Editing an antibody against an aminoacyl carrier protein

The antibody Fv studied here covers a largely helical surface of an aminoacyl carrier protein from Gammaproteobacteria, where exposed methionine, isoleucine and leucine side chains lie between acidic residues. All structures and effects on binding described here are computed predictions, not laboratory measurements.

Target sequence: MEEATRIATRLLGHIRSDLLETDESFGLDSDLFAAGLDSMSIMQIILFIEEEFSVKLPDNMITRATFCTARHIAEAIRENRG

Starting antibody: VH: QVQLQQSGGGSVKPGGSLKLSCSASGFTVSSYVMSWVRQTPEKRLEWVASMTRLGTKFYPDTVKGRFTISRDTVKNIVYLQMSSLRSEDTAMYYCVRTEKSHWYWGQGTTVTVSS VL: DVLLTQTPLSLPVSLGEQASISCRSSQSLQYKNGIIALEWYLQKPGQSPKLLIYKASNRFSGVPDRFSGSGSGTDFTLKISRVEAEDLGIYYCFQTRYLPLTFGGGTKLEIK

Modelled complex:
């Protein structure tokens, strides 16, 4: 399994379990903002990323473009994983 | 032995600034999430800042843009820089070390904002 | 923001009586895996808050067994089976599931 896909799957599991109500069709490329992602949810995702993956995202990556899908967030994680 | 020793409180006028210090011993401040919690004169507790182990900072909207948490990992000190202070910021400010099942609290530092 | 509503605000008791304190959350504090992000703290006069109960029902190390926590979802209760003088102070519930982190308004336990 590709590293980014593995990260995205783990991240999506957390988001669907703890942060957002989603249906069964919600996947790695589904729009998180359309599903109700807000600024406090983004902060909770950042905390999860740091605890789960030991990655600090640079401030310039904390953008709507990065947080639009689980896959985009996972690519940001992979790029900042030593 | 874990100890959090706070300093830097005092009285200021509205619009003023203060910097609170929290000196830690018995652990390294970058190994834990460090937070500031304040207690109002009415005894209400409010979270006001956190810094993750990796240095990411979080604030509630009530203080965002006015308060800054920071740390000096060499001196093992956590700071709260407060600016544009308002009367509603009057409180006892606690430095807190966060663990999964236990928060360790400092002794508190009083900040009074009045004209 | 998650609102935690504690009742009562003041609880006068006689020593040896049972005390019961309620905390109601505006949103569920229970994760899908069953973990509950609700804690209880006691602040004795002149002291900082001290942890009593974590995950809604687990007593922290050194906390007497007369303290018990219960509840799930949005409704939580702290009980003290026989109040002793060292139990007096202000009790707070605290939630850690959602940012901003929020506390209940407090319940002052005091002697009649």
């Amino acid at each position: 399994m590709e590293e980014a896909t593995r990260i995205a799957t783990r991240l999506l599991g957390h988001i669907r379990s703890d942060l957002l109500e989603t249906d069964e069709s919600f996947g790695l490329d589904s729009d998180l903002f359309a599903a109700g992602l807000d600024s406090m949810s983004i902060m909770q995702i950042i905390l999860f990323i740091e605890e789960e993956f030991s990655v600090k995202l640079p401030d310039n990556m904390i953008t709507r473009a990065t947080f639009c899908t689980a896959r985009h967030i996972a690519e940001a994680i992979r790029e900042n994983r030593g | 032995q874990v100890q959090l020793q706070q300093s830097g409180g005092g009285s200021v006028k509205p619009g003023g600034s203060l910097k609170l210090s929290c000196s830690a011993s018995g652990f390294t401040v970058s190994s834990y999430v460090m937070s500031w919690v304040r207690q109002t004169p009415e005894k209400r507790l409010e979270w006001v800042a956190s810094m993750t182990r990796l240095g990411t900072k979080f604030y509630p909207d009530t203080v965002k843009g006015r308060f800054t948490i920071s740390r000096d990992t060499v001196k093992n000190i956590v700071y709260l820089q407060m600016s544009s202070l308002r009367s509603e910021d009057t409180a006892m400010y606690y430095c807190v070390r966060t663990e999964k099942s236990h928060w360790y609290w400092g002794q508190g530092t009083t900040v009074t904002v009045s004209s | 923001d998650v609102l935690l509503t504690q009742t009562p605000l003041s609880l006068p008791v006689s020593l040896g009586e049972q005390a019961s304190i309620s905390c109601r959350s505006s949103q569920s504090l229970q994760y899908k895996n069953g973990i509950i992000a609700l804690e209880w703290y006691l602040q004795k006069p002149g002291q900082s808050p001290k942890l009593l109960i974590y995950k809604a029902s687990n007593r922290f190390s050194g906390v007497p067994d007369r303290f018990s926590g219960s509840g799930s979802g949005t409704d939580f209760t702290l009980k003290i089976s026989r109040v002793e003088a060292e139990d007096l102070g202000i009790y707070y519930c605290f939630q850690t599931r959602y940012l901003p982190l929020t506390f209940g308004g407090g319940t002052k336990l005091e002697i009649k």

Numbering runs sequentially along each chain. At the start, heavy-chain CDR-H2 lies across target M43 to K56, light-chain CDR-L3 meets target M40 and M43, and CDR-L1 reaches the backbone of target R16. Each trial edits the best design so far, called the parent.

Trial 1 makes heavy-chain R53K in CDR-H2, where arginine forms a salt bridge with target E51. The edited binder is predicted to be a far stronger hit than the parent. Lysine makes the same bridge, so the contacts do not explain the gain. The edit is kept.

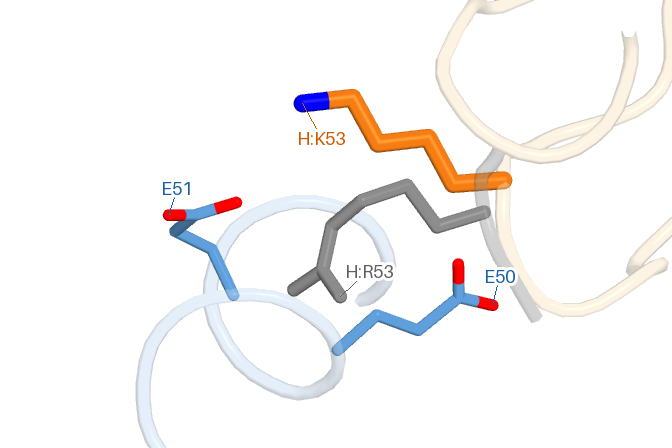
Heavy-chain R53K, with the old side chain in gray, the new one in orange, and target E50 and E51 in blue. In every panel, a dashed line is a polar contact in that particular model; some don't hold up in repeat predictions, and the text doesn't count them.

Trial 2 combines heavy-chain T56V/H102L with light-chain Y98H. T56 in CDR-H2 touches target I46 and hydrogen-bonds to E50, H102 in CDR-H3 has no steady contact, and Y98 in CDR-L3 rests on target D38. Carrying these edits, the binder forms a stronger predicted interaction than the parent. V56 lies against target I46 and K56, L102 stays free, H98 grazes target D38 and M40, and heavy-chain K53 gains a backbone hydrogen bond to target E50. Valine may suit its partly nonpolar surroundings, but no edit can be credited alone. All three carry forward.

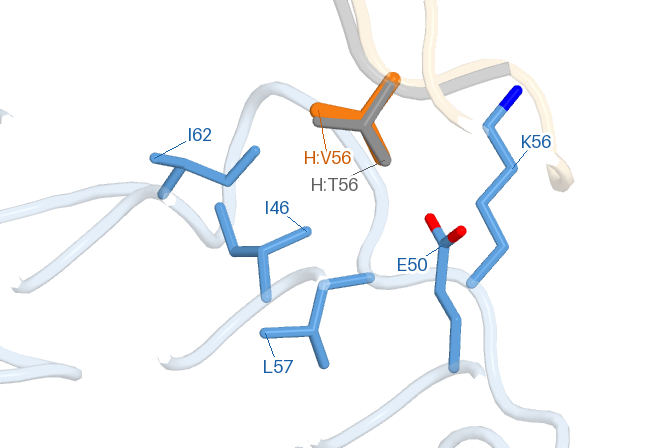
Heavy-chain T56V beside target I46, E50 and K56.

Trial 3 makes heavy-chain K53R, replacing the lysine that pairs with target E51 and bonds through backbone to E50. Our model suggests that recognition is about unchanged, so the parent stays. Arginine keeps both contacts, and lysine's earlier advantage may depend on the surrounding sequence.

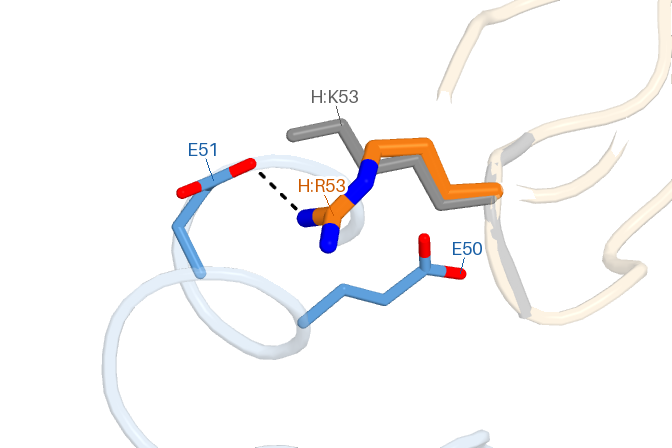
Heavy-chain K53R beside target E50 and E51.

Trial 4 makes light-chain Y31L in CDR-L1, where tyrosine brushes target D18, M40 and Q44. The predicted hit is comparable to the parent, which is retained. Leucine skims only D18, while light-chain K32 gains contact with target L19. The tyrosine's loose contacts probably contribute little.

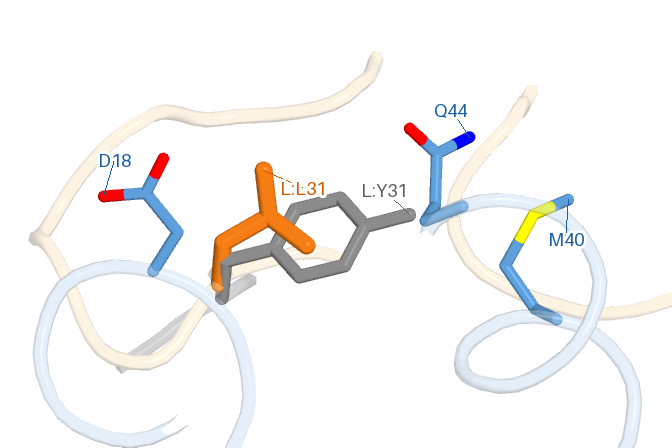
Light-chain Y31L near target D18, M40 and Q44.

Trial 5 makes light-chain L99I in CDR-L3, where leucine sits against target S39, M40 and M43. With this edit, the modelled interaction is far weaker than the parent's. No reliable bound structure emerges. Isoleucine is similarly hydrophobic but branches nearer the backbone, so shape probably matters here.

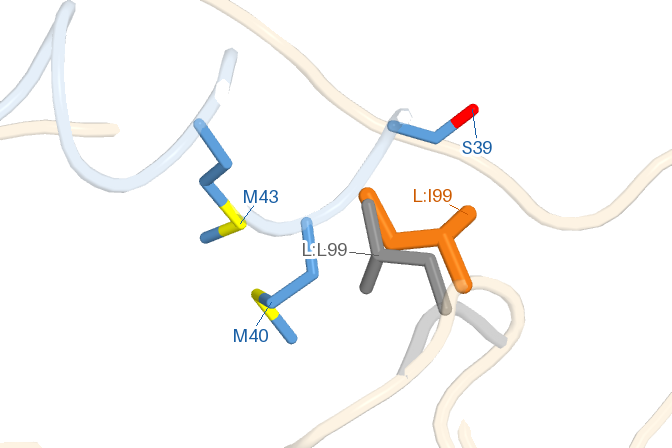
Light-chain L99I with target S39, M40 and M43.

Trial 6 makes light-chain R97F in CDR-L3, where arginine forms a salt bridge with target D38. Our model suggests that this greatly hinders recognition, and it cannot place the binder with confidence. Phenylalanine cannot pair with an acid, a likely cause of the loss.

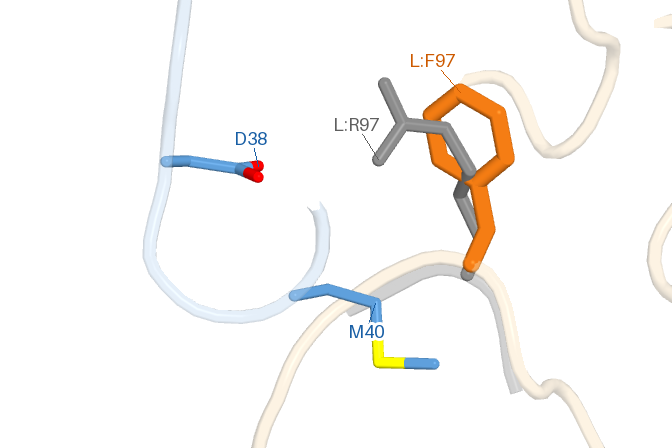
Light-chain R97F with target D38 and M40.

Trial 7 makes light-chain Y31W, again replacing the tyrosine that brushes target D18, M40 and Q44. This binder is predicted to be a stronger hit than the parent. Tryptophan settles against target L19, M40, S41 and Q44, and light-chain N33 gains contact with target D18. The larger ring seems to fill space that tyrosine and leucine leave open. The edit is kept.

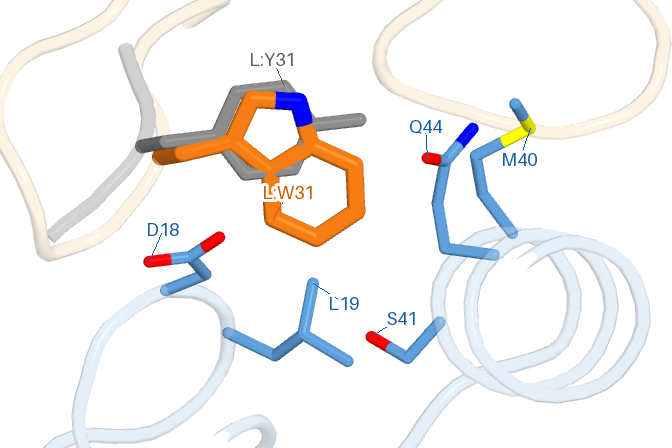
Light-chain Y31W among target D18, L19, M40, S41 and Q44.

Trial 8 combines heavy-chain V56I/F58I with light-chain K32D. V56 touches target I46 and K56, F58 covers target M43 and I46, and K32 lies along target L19, L20 and E21. Carrying these edits, the binder interacts far more weakly than the parent in the prediction. Its placement is uncertain. Losing the aromatic ring or putting an acid near target E21 could each be costly.

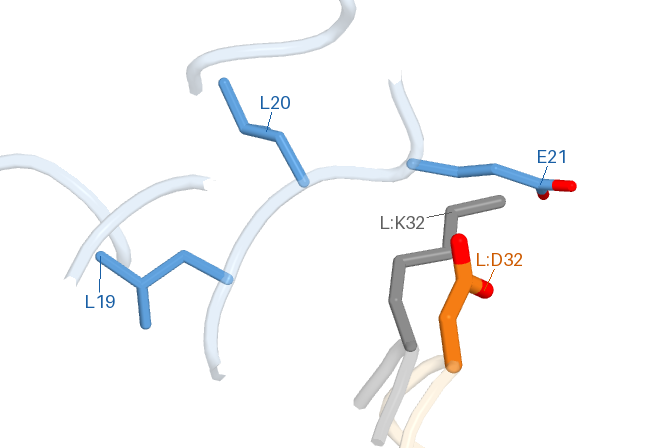
Light-chain K32D, overlaid on the parent's pose, with target L19, L20 and E21.

Trial 9 makes light-chain W31R, replacing the ring against target L19, M40, S41 and Q44. Our model suggests that recognition is far poorer than the parent's. Arginine offers only a hydrogen bond to Q44, apparently a poor exchange for broad packing.

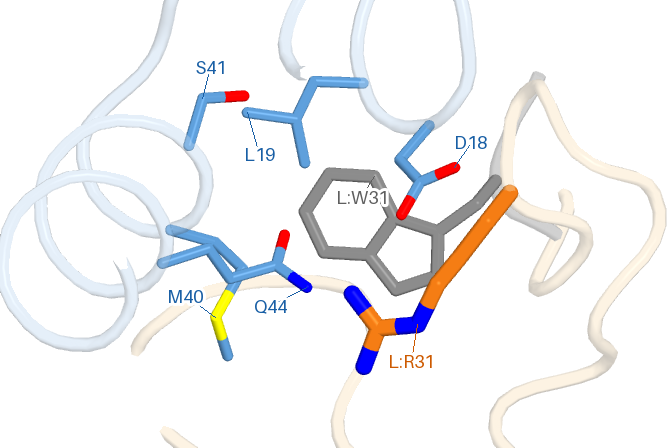
Light-chain W31R among target L19, M40, S41 and Q44.

Trial 10 makes heavy-chain S50P/L54F/F58V in CDR-H2. S50 grazes target M43, and F58 covers target M43 and I46. L54 rests on target E50, S54, V55 and K56, with a backbone hydrogen bond to E50. The predicted hit is far weaker than the parent, with no dependable binding geometry. Proline may distort the loop, phenylalanine may crowd its site, or valine may leave a gap.

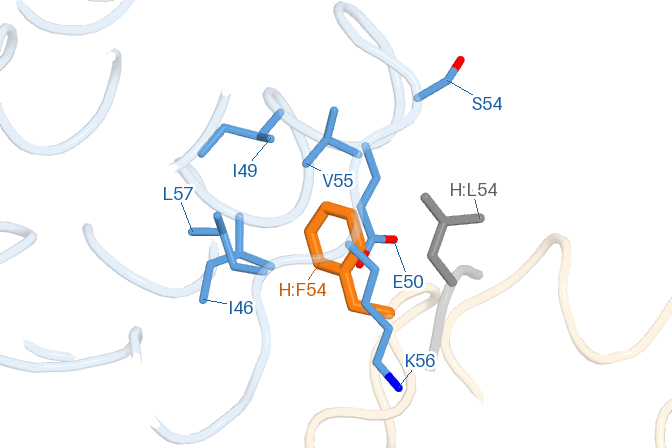
Heavy-chain L54F, overlaid on the parent's pose, with target E50, S54, V55 and K56.

Trial 11 joins heavy-chain L54I to light-chain T96D/R97A. L54 contacts target E50 and S54 to K56, T96 in CDR-L3 skims target M40, and R97 pairs with target D38. With these edits, the computed interaction is far weaker than the parent's. New contacts cannot be assigned. Removing a positive charge and adding an acid near D38 is a plausible cause, though L54I may contribute.

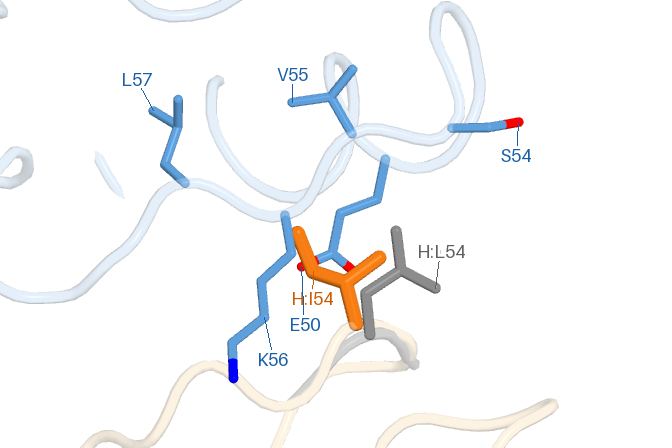
Heavy-chain L54I, overlaid on the parent's pose, with target E50 and S54 to L57.

Trial 12 makes heavy-chain V29S in CDR-H1, where valine has no lasting target contact. Our model suggests that recognition is essentially unaffected, and the parent stays. Serine also stays off the target, which probably explains the tolerance.

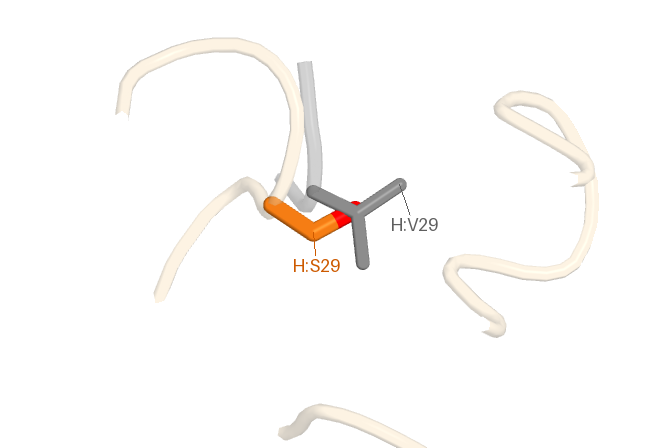
Heavy-chain V29S, with no target residue close enough to draw.

Trial 13 makes heavy-chain L54N/G55D/V56Y. L54 contacts target E50 and S54 to K56, G55 grazes target E50 and K56, and V56 touches target I46 and K56. This binder is predicted to be a far weaker hit than the parent. N54 still meets target E50 and K56, with a backbone hydrogen bond to the latter, and D55 brushes K56. Y56 spreads over target I46, E50, K56, L57 and I62 and bonds to the L57 backbone. However, heavy-chain T52 and K53 lose their hydrogen bonds to target E50, and the E51 salt bridge disappears. These losses likely outweigh the added packing.

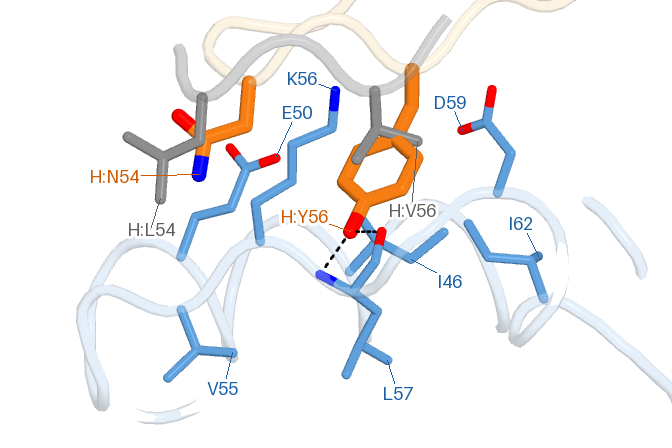
Heavy-chain L54N/V56Y with target I46, E50, K56, L57 and I62.

Trial 14 makes light-chain W31F/N33V/L99G. W31 covers target L19, M40, S41 and Q44, N33 touches target D18, and L99 meets target S39, M40 and M43. Carrying these edits, the binder forms a far weaker modelled interaction than the parent. F31 retains only L19 and M40, V33 makes a backbone hydrogen bond to target E21, and G99 hardly reaches S39 and M40. Heavy-chain T52 and light-chain K32 and L101 gain packing against target E50, D18 and M40, respectively, but this seemingly cannot offset the smaller side chains.

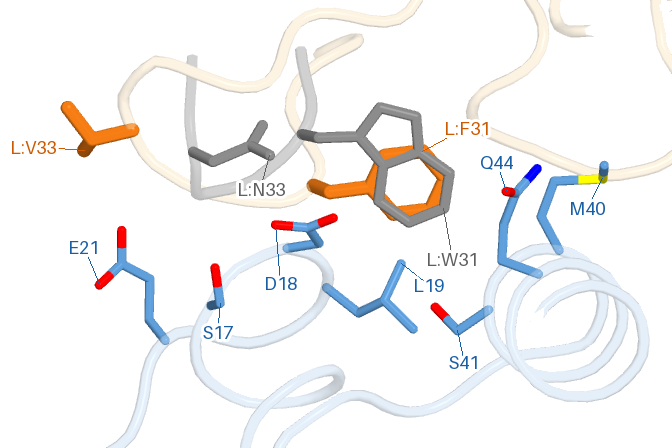
Light-chain W31F/N33V with target D18, L19, E21 and M40.

Trial 15 makes heavy-chain F58N, replacing the ring over target M43 and I46. Our model suggests that recognition falls far below the parent's, and it finds no convincing complex. A small polar amide is probably poor cover for these hydrophobic residues.

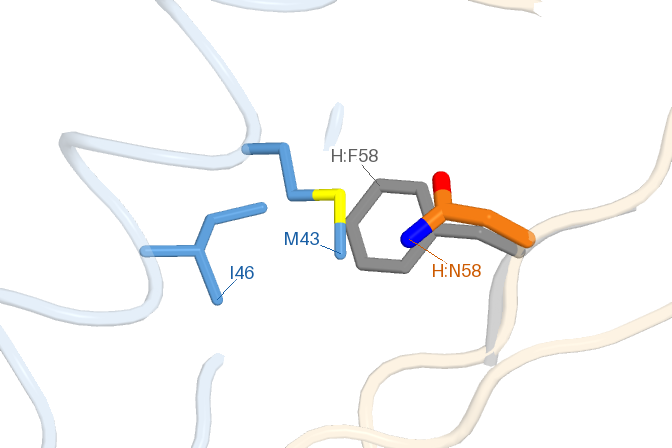
Heavy-chain F58N, overlaid on the parent's pose, with target M43 and I46.

Trial 16 makes heavy-chain T52N in CDR-H2, where threonine touches target L47 and hydrogen-bonds to E50. The predicted hit is far weaker than the parent, and its orientation is unresolved. Asparagine can form hydrogen bonds too, but threonine's compact pairing of methyl and hydroxyl may serve both target residues at once.

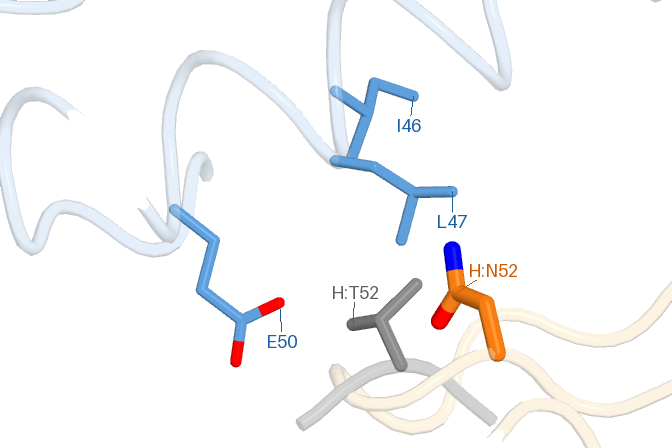
Heavy-chain T52N with target I46, L47 and E50.

Trial 17 combines heavy-chain T52I/V56R with light-chain W31D. T52 engages target L47 and E50, V56 touches target I46 and K56, and W31 covers the patch around target M40. With these edits, the expected interaction is far weaker than the parent's. No trustworthy contacts emerge. The missing hydroxyl, a positive charge near target K56 and the lost ring are all possible causes.

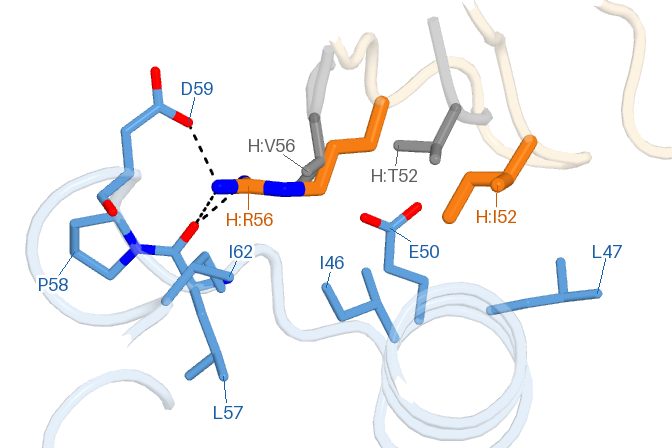
Heavy-chain T52I/V56R with target I46, L47, E50 and L57.

Trial 18 makes heavy-chain F58H, at the phenylalanine covering target M43 and I46. Our model suggests that this sharply hinders recognition relative to the parent, leaving the bound arrangement uncertain. Histidine is aromatic but smaller and more polar, so a ring alone seems insufficient.

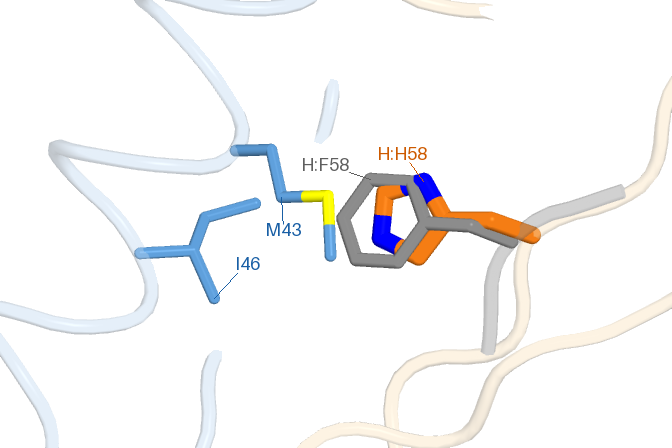
Heavy-chain F58H, overlaid on the parent's pose, with target M43 and I46.

The best design overall comes from trial 7. It carries heavy-chain R53K/T56V/H102L and light-chain Y31W/Y98H, has a confidently modelled interface, and is predicted to bind far better than the start.

Final antibody: VH: QVQLQQSGGGSVKPGGSLKLSCSASGFTVSSYVMSWVRQTPEKRLEWVASMTKLGVKFYPDTVKGRFTISRDTVKNIVYLQMSSLRSEDTAMYYCVRTEKSLWYWGQGTTVTVSS VL: DVLLTQTPLSLPVSLGEQASISCRSSQSLQWKNGIIALEWYLQKPGQSPKLLIYKASNRFSGVPDRFSGSGSGTDFTLKISRVEAEDLGIYYCFQTRHLPLTFGGGTKLEIK

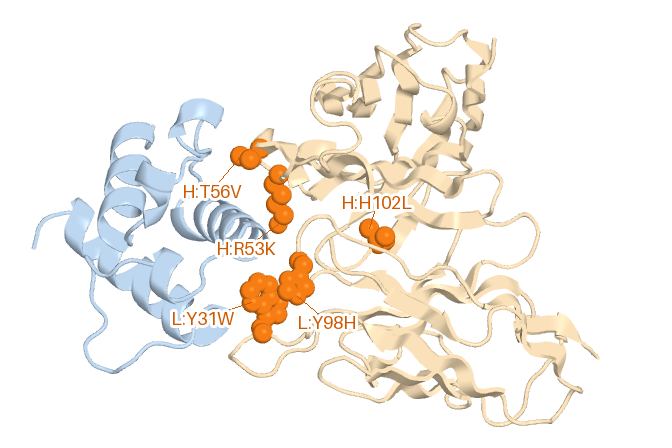
The final complex, with the target pale blue, the binder pale orange, and side chains that differ from the start as orange spheres.

Against this target, the predictions favor closely fitted hydrophobic side chains flanked by partners for its acids. On the heavy chain, that means phenylalanine at 58 over target M43 and I46, threonine at 52 for target L47 and E50, and a positive residue at 53 for target E51, with lysine at least as good as arginine. Heavy-chain L54 and V56 extend the packing toward target K56, though neither position is tested alone.

On the light chain, they favor tryptophan at 31 between target L19 and M40, leucine at 99 against target M40 and M43, and arginine at 97 for target D38, with K32 and N33 lining target D18 to E21. They disfavor making the aromatic positions polar, removing the salt bridges, and adding packing at the expense of the bonds to target E50. Even a change of branching, as at light-chain 99, can carry a large predicted cost.